Designing a nanobody against an Alicyclobacillus thioredoxin family protein

The target is a thioredoxin family protein from Alicyclobacillus, or possibly one domain of it: MLEEVEDSELQERLWKTDGPLVVFFHTPLCGTCKVGRKMLTVALAALPEVPSVACNLNAMPHWAQDWQISSVPCLLVVERLKVVERVYAFESAGHLFRVLQPYCS

Its site includes loop residues T27, L29, C30, I69 to P73, Y88 and A89, along with helical residues such as T32, N58 and P61.

The starting binder is a nanobody: QVQLVESGGGLVQAGGSLRLSCAASGFTTRIKNMYWYRQAPGKEREWVAAIDESSSEIRYADSVKGRFTISRDNAKNTVYLQMNSLKPEDTAVYYCNVEVYAGYGTIRPYWGQGTQVTVSA

Computed backbone of the complex, before any changes:
Amino acid sequence: MLEEVEDSELQERLWKTDGPLVVFFHTPLCGTCKVGRKMLTVALAALPEVPSVACNLNAMPHWAQDWQISSVPCLLVVERLKVVERVYAFESAGHLFRVLQPYCS
Amino acid sequence: QVQLVESGGGLVQAGGSLRLSCAASGFTTRIKNMYWYRQAPGKEREWVAAIDESSSEIRYADSVKGRFTISRDNAKNTVYLQMNSLKPEDTAVYYCNVEVYAGYGTIRPYWGQGTQVTVSA
Repeated sequence: MLEEVEDSELQERLWKTDGPLVVFFHTPLCGTCKVGRKMLTVALAALPEVPSVACNLNAMPHWAQDWQISSVPCLLVVERLKVVERVYAFESAGHLFRVLQPYCS
Repeated sequence: QVQLVESGGGLVQAGGSLRLSCAASGFTTRIKNMYWYRQAPGKEREWVAAIDESSSEIRYADSVKGRFTISRDNAKNTVYLQMNSLKPEDTAVYYCNVEVYAGYGTIRPYWGQGTQVTVSA
């Protein structure tokens, strides 16, 4: 389940999470983001639990700049404050499952 | 080359009205979604209103519902925010934000420089 978090909570989650954190970026009227969110939810349900959050990119322009996010939807995996996975082409729940599987343990 | 220019900000007394405009130019593809955001000093940027390409999906933040109205003119590539019954807590820099298709099913945001709205008691 993807919890929507604001900038301050994202900063806290990055600090508190020792392993990988899955971050899904979207905007309020992004139709392809809604489809991507459904794919990601299906993929996460089929995987061992991994910390995950959803963020409105346009409320966080400094994160967009710092992590070089050019468009939405965008899925990041962040580990120890470093982007280790970046996905724009979601394709299917199966694709997202394969991308995320190495980060679940 | 692409530009977003906000106008219509200013100083107004509580209970008053302002109309913000944001004209978009230099875009080679149709603008899909248009938004207004605001940021008060010391606070996070917050979403205010959203309107889709056909004006069929329109959404507002709870704090402005019933007082603000977003609209757009696609022939002018312009988005508007009519702000009525203004309160001191509406004081902020208001930012225009638009989204265009960027390929691969993604959308790319662009921002204006912002226009100051100040509401005095």

Numbering runs sequentially along each chain, without an antibody numbering scheme. Every structure and binding outcome here comes from calculation, not experiment. Each candidate is compared with the template, the best design so far.

What follows from Y to F at position 35 in CDR1, with G to T at position 105 in CDR3? The candidate is predicted to bind far worse. Binder Y35 packs against target P28 and L29 and hydrogen-bonds to the L29 backbone, while the G105 backbone bonds to target T32. Phenylalanine lacks the hydroxyl and threonine restricts the backbone, but with no reliable pose, neither mutation can be singled out.

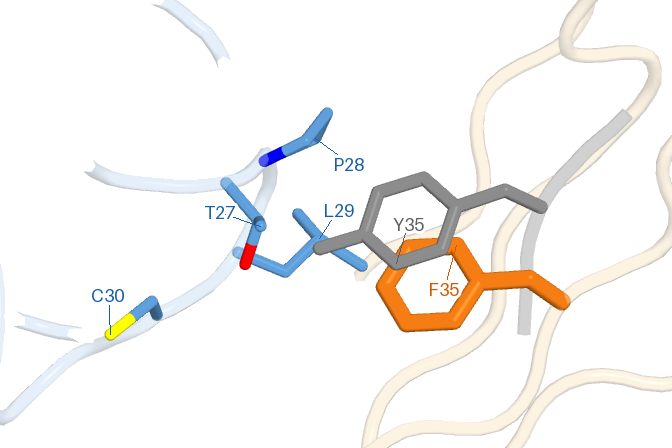
Y to F at position 35 beside target P28 and L29, with the old side chain gray, the new one orange and target residues blue. In every panel, a dashed line is a polar contact in that particular model; a bond that most other predictions lack is treated as absent in the text.

How does P to L at position 109, in CDR3, fare? It is disfavored by the calculation. The proline only grazes target N58, S70 and S71, and the candidate cannot be placed confidently. Such light contacts do not explain the result.

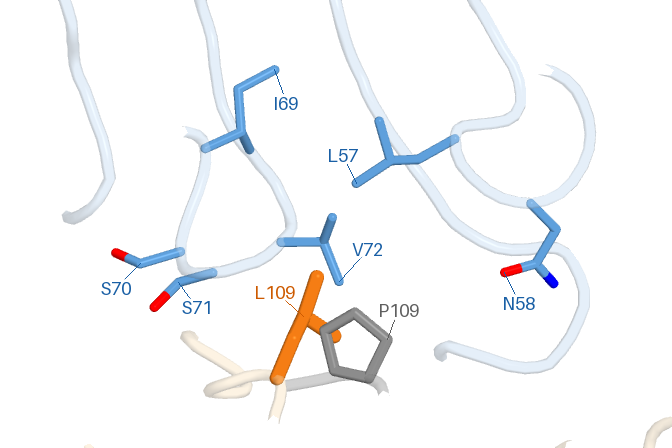
P to L at position 109, with target N58, S70 and S71.

What about P to A at position 109? This is a large predicted loss, again without a dependable pose. Since proline contributes little direct contact, its ring may instead help shape CDR3 in this template.

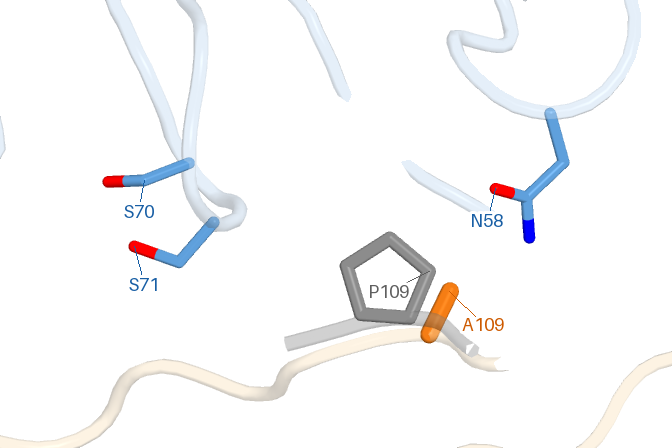
P to A at position 109, near target N58, S70 and S71.

What does N to F at position 33, in CDR1, do? It is predicted to boost binding greatly, and this candidate becomes the template. Asparagine packs against target L29 and hydrogen-bonds to its backbone; phenylalanine keeps only the packing. A nonpolar partner probably suits that leucine better. Elsewhere, binder E44 gains packing against target E6 and S8 but nears the like-charged D7, binder E57 loses its salt bridge to target K34, and binder T106 leaves target Y88.

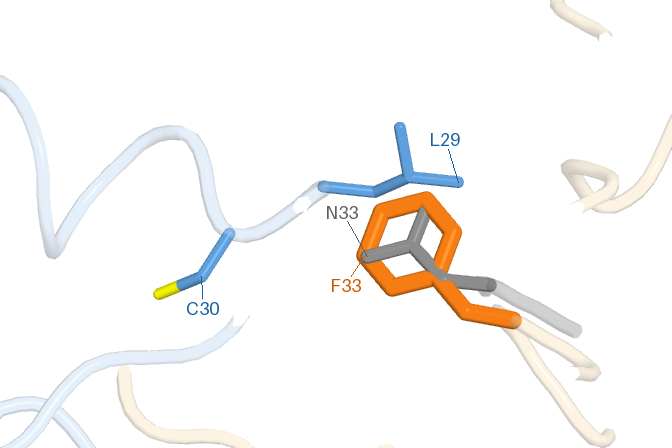
N to F at position 33, beside target L29 and C30.

What happens with F to I at position 33 and G to V at position 105? The pair is predicted to be very damaging. In the template, these positions meet target L29 and T32 respectively, but the candidate has no trustworthy pose. Both new side chains branch close to the backbone, and either might fit poorly.

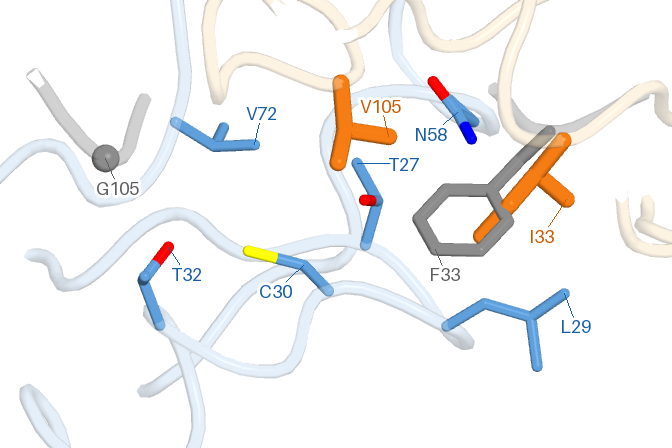
G to V at position 105 and F to I at position 33, laid onto the template's pose near target L29 and T32.

How does this template respond to P to T at position 109? The calculation strongly disfavors it. Proline lightly brushes target L57, N58, S70 and S71, and threonine leaves the binder's placement uncertain. A role for proline in loop shape remains plausible.

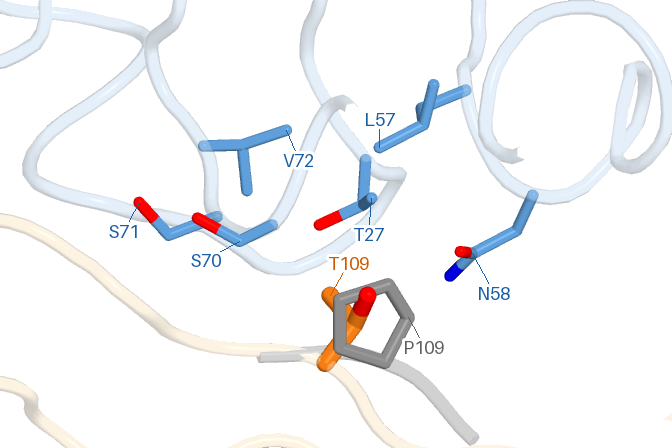
P to T at position 109, with target L57, N58, S70 and S71.

What comes of I to P at position 31, E to D at position 99, G to N at position 105 and I to T at position 107? Together they bring a large predicted loss, with no reliable pose. Binder I31, in CDR1, has no steady target contact. In CDR3, however, E99 hydrogen-bonds to target T27 and N58, G105 bonds to target T32, and I107 lies against target C30 and V72. Shortening the acid or making position 107 polar could hurt, but the effects cannot be separated.

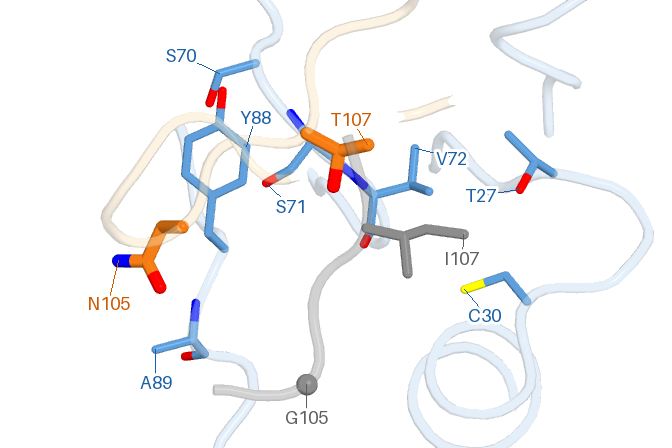
G to N at position 105 and I to T at position 107, laid onto the template's pose near target C30, V72 and Y88.

How do F to L at position 33, S to T at position 56, Y to M at position 104 and I to L at position 107 fare together? This candidate is predicted to bind better and becomes the template. Binder L33 still meets target L29, while L107 retains packing against target C30 and the backbone bond to V72, though it loses the V72 packing. M104 in CDR3 newly grazes target Y88 and A89; position 56 in CDR2 remains without steady contact.

Among other shifts, binder Y35 gains a hydrogen bond to target T27, binder W47 reaches target P28, and the salt bridge to target K34 returns. No single mutation can take the credit.

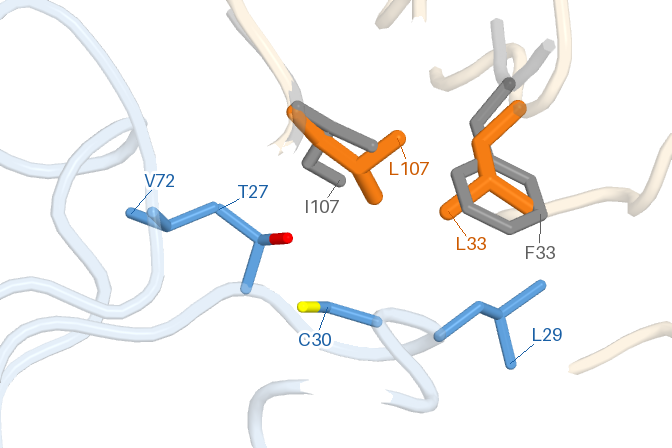
I to L at position 107 and F to L at position 33, with target L29, C30 and V72.

What is the effect of A to G at position 50 and D to L at position 52, both in CDR2? They are predicted to diminish binding sharply. Binder A50 rests against target L29, which D52 scarcely reaches. The candidate cannot be placed reliably, so a lost methyl contact or crowding by leucine is only a possibility.

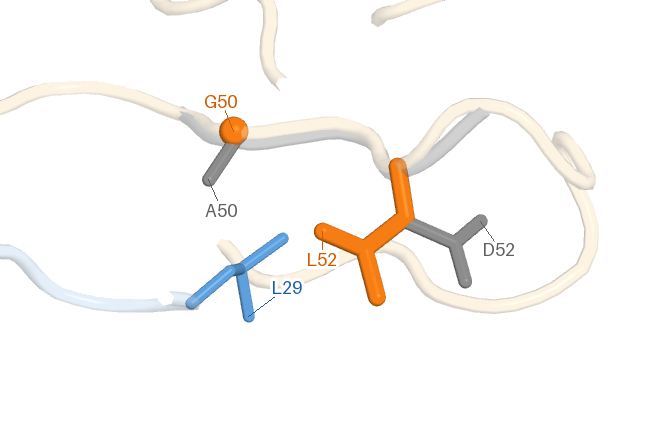
D to L at position 52 and A to G at position 50, laid onto the template's pose beside target L29.

What does T to Y at position 106, in CDR3, bring? The result is a large predicted loss. In this template, threonine hydrogen-bonds to target S71 and packs against V72 and Y88. Tyrosine contacts Y88 and bonds to its backbone, but gives up S71 and V72, suggesting that the ring is too large to sit where threonine does.

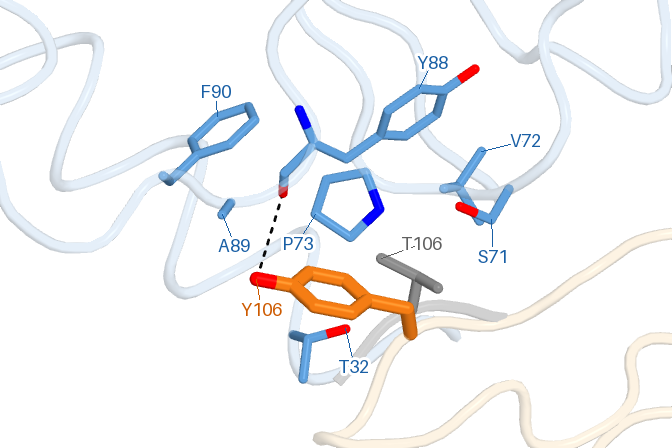
T to Y at position 106, among target S71, V72 and Y88.

What about L to R at position 33 with Y to R at position 35? This candidate is predicted to bind far worse and has no dependable pose. The template residues cover target P28 and L29, with binder Y35 also bonding to target T27 and the L29 backbone. Long, charged side chains probably suit this largely nonpolar patch poorly.

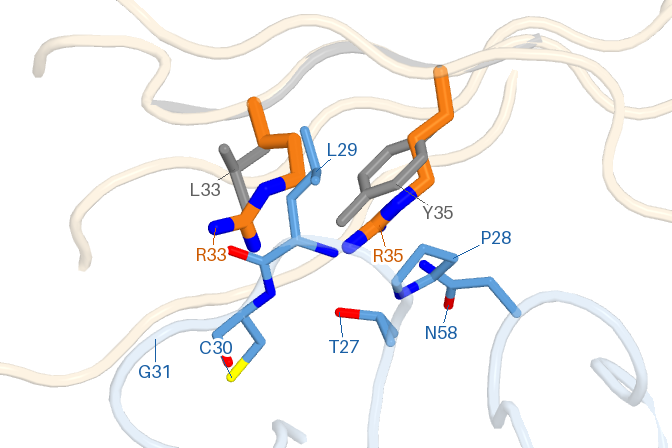
Y to R at position 35 and L to R at position 33, laid onto the template's pose near target T27, P28 and L29.

How does T to I at position 106 compare with the template? It is strongly disfavored by the calculation. Isoleucine touches target S71 but has no hydroxyl to bond with it, and the V72 and Y88 packing disappears. As with tyrosine, the result suggests a preference for a small polar residue.

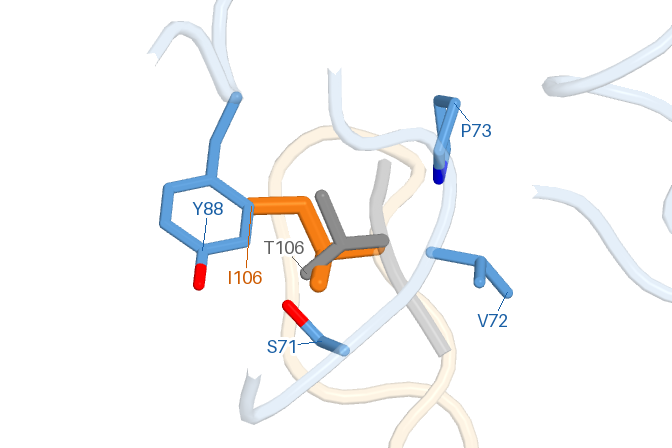
T to I at position 106, with target S71, V72 and Y88.

What follows from I to S at position 51, in CDR2, and E to F at position 99? The pair is predicted to diminish binding. Position 51 only skims target L29 either way. Phenylalanine packs against target T27, N58 and V72 but cannot make glutamate's hydrogen bonds to T27 and N58. That may be the cost, although the mutations are not separated and other contacts shift, including loss of the salt bridge to target K34.

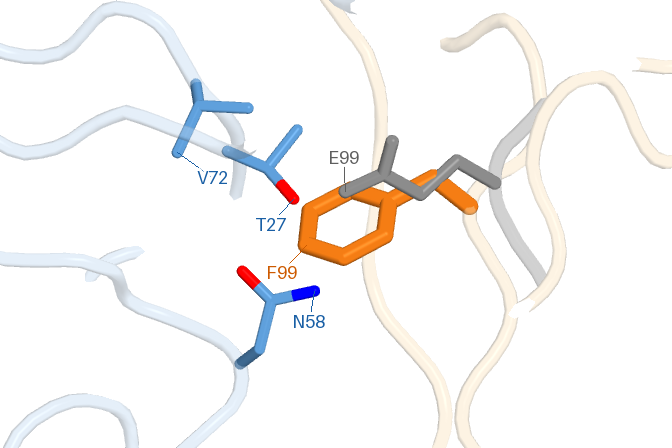
E to F at position 99, beside target T27, N58 and V72.

What does L to V at position 107 do? The candidate is predicted to bind worse. Valine preserves both the packing against target C30 and the backbone bond to V72, and binder T106 even gains contact with target P73. The contacts do not explain this outcome.

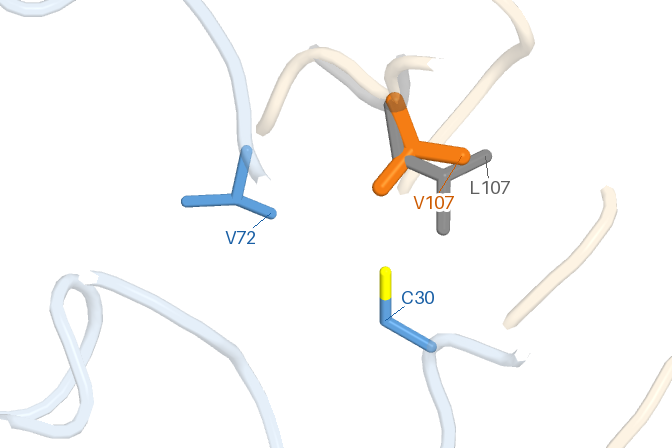
L to V at position 107, next to target C30 and V72.

How do L to V at position 33 and G to Y at position 105 fare? They are predicted to be highly damaging, and no convincing pose emerges. Valine may reach target L29 less well, or tyrosine may disturb the backbone bond that glycine makes to target T32.

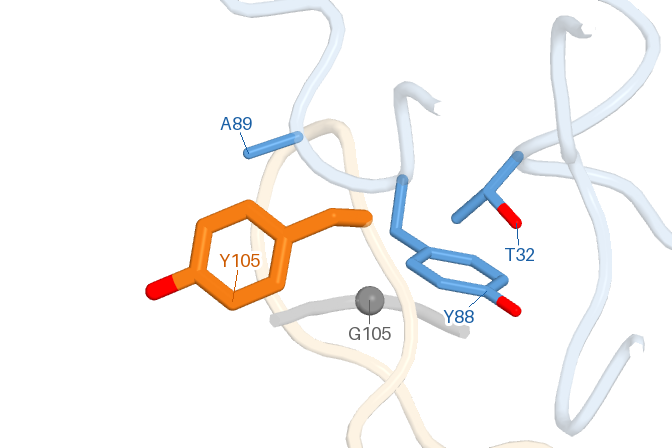
G to Y at position 105, with target T32, Y88 and A89.

What happens with K to A at position 32, in CDR1, and P to L at position 109? This is a predicted gain, and the candidate becomes the template. Where proline made only glancing contact, leucine packs against target S70 and forms a backbone-to-backbone hydrogen bond with it. Unlike proline, leucine has a backbone NH to donate. Position 32 has no steady contact before or after, while binder Y35 and Y37 trade some earlier contacts for new ones with target N58.

The same leucine is disfavored in the starting design, so its effect appears to depend on A32, the mutations carried forward earlier, or both.

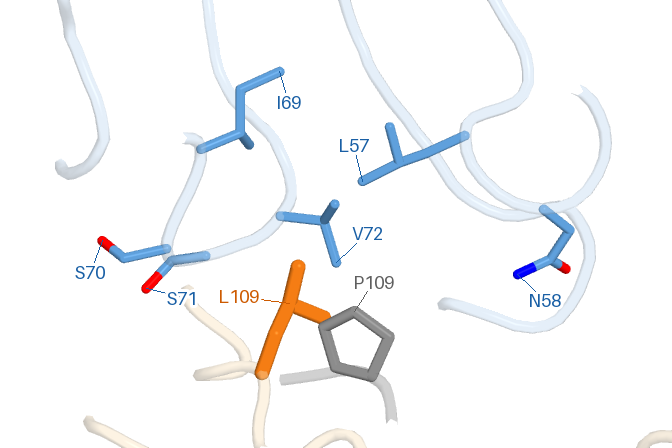
P to L at position 109, near target I69, S70 and S71.

What comes of R to Y at position 108 and L to R at position 109, both in CDR3? The calculation strongly disfavors them, leaving no reliable pose. Binder R108 only brushes target S70 and S71, whereas L109 packs and bonds with S70. Disturbing that fit is a plausible cause, though either mutation could contribute.

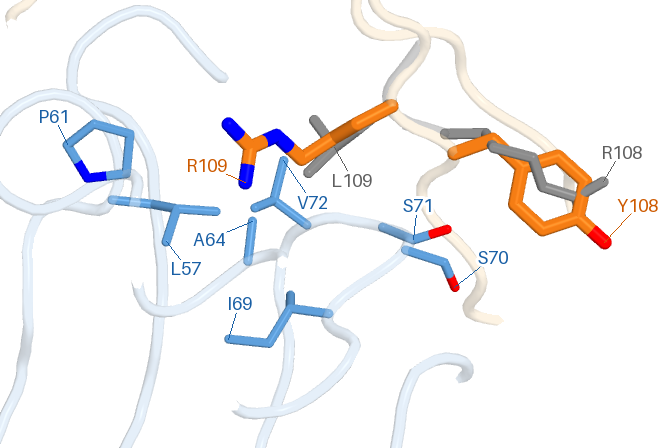
L to R at position 109 and R to Y at position 108, laid onto the template's pose near target S70 and S71.

The best design overall carries A32, L33, T56, M104, L107 and L109, has a confidently modelled interface, and is predicted to bind far better than the start: QVQLVESGGGLVQAGGSLRLSCAASGFTTRIALMYWYRQAPGKEREWVAAIDESSTEIRYADSVKGRFTISRDNAKNTVYLQMNSLKPEDTAVYYCNVEVYAGMGTLRLYWGQGTQVTVSA

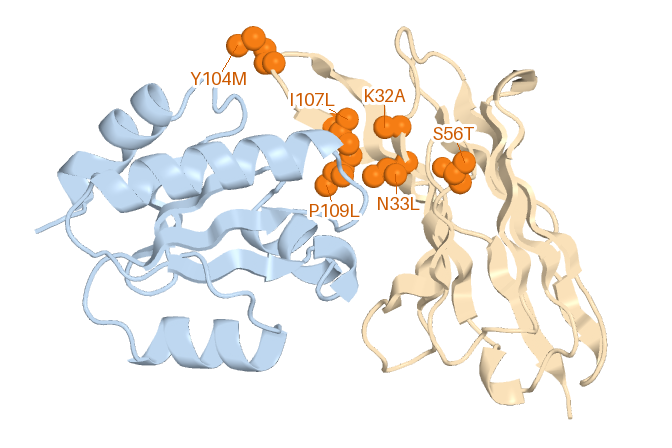
The final complex, with the target pale blue, the binder pale orange and side chains that differ from the start as orange spheres.

Against this target, the predictions favor a nonpolar side chain, phenylalanine or leucine, at binder position 33 to cover target L29. In CDR3 they favor leucine over valine at 107, against target C30 and with a backbone bond to V72, and, in the final sequence context, leucine at 109 against target S70. Polar contacts complete the interface: binder Y35 and E99 bond to target T27, and framework Y37 to target N58. At binder position 106, threonine is preferred to tyrosine or isoleucine.

The predictions also argue for keeping binder G105 next to target T32, and against arginine at binder positions 33, 35 or 109, replacing E99, or altering A50 and D52. These cautions are less certain, because each rests on mutations made in combination.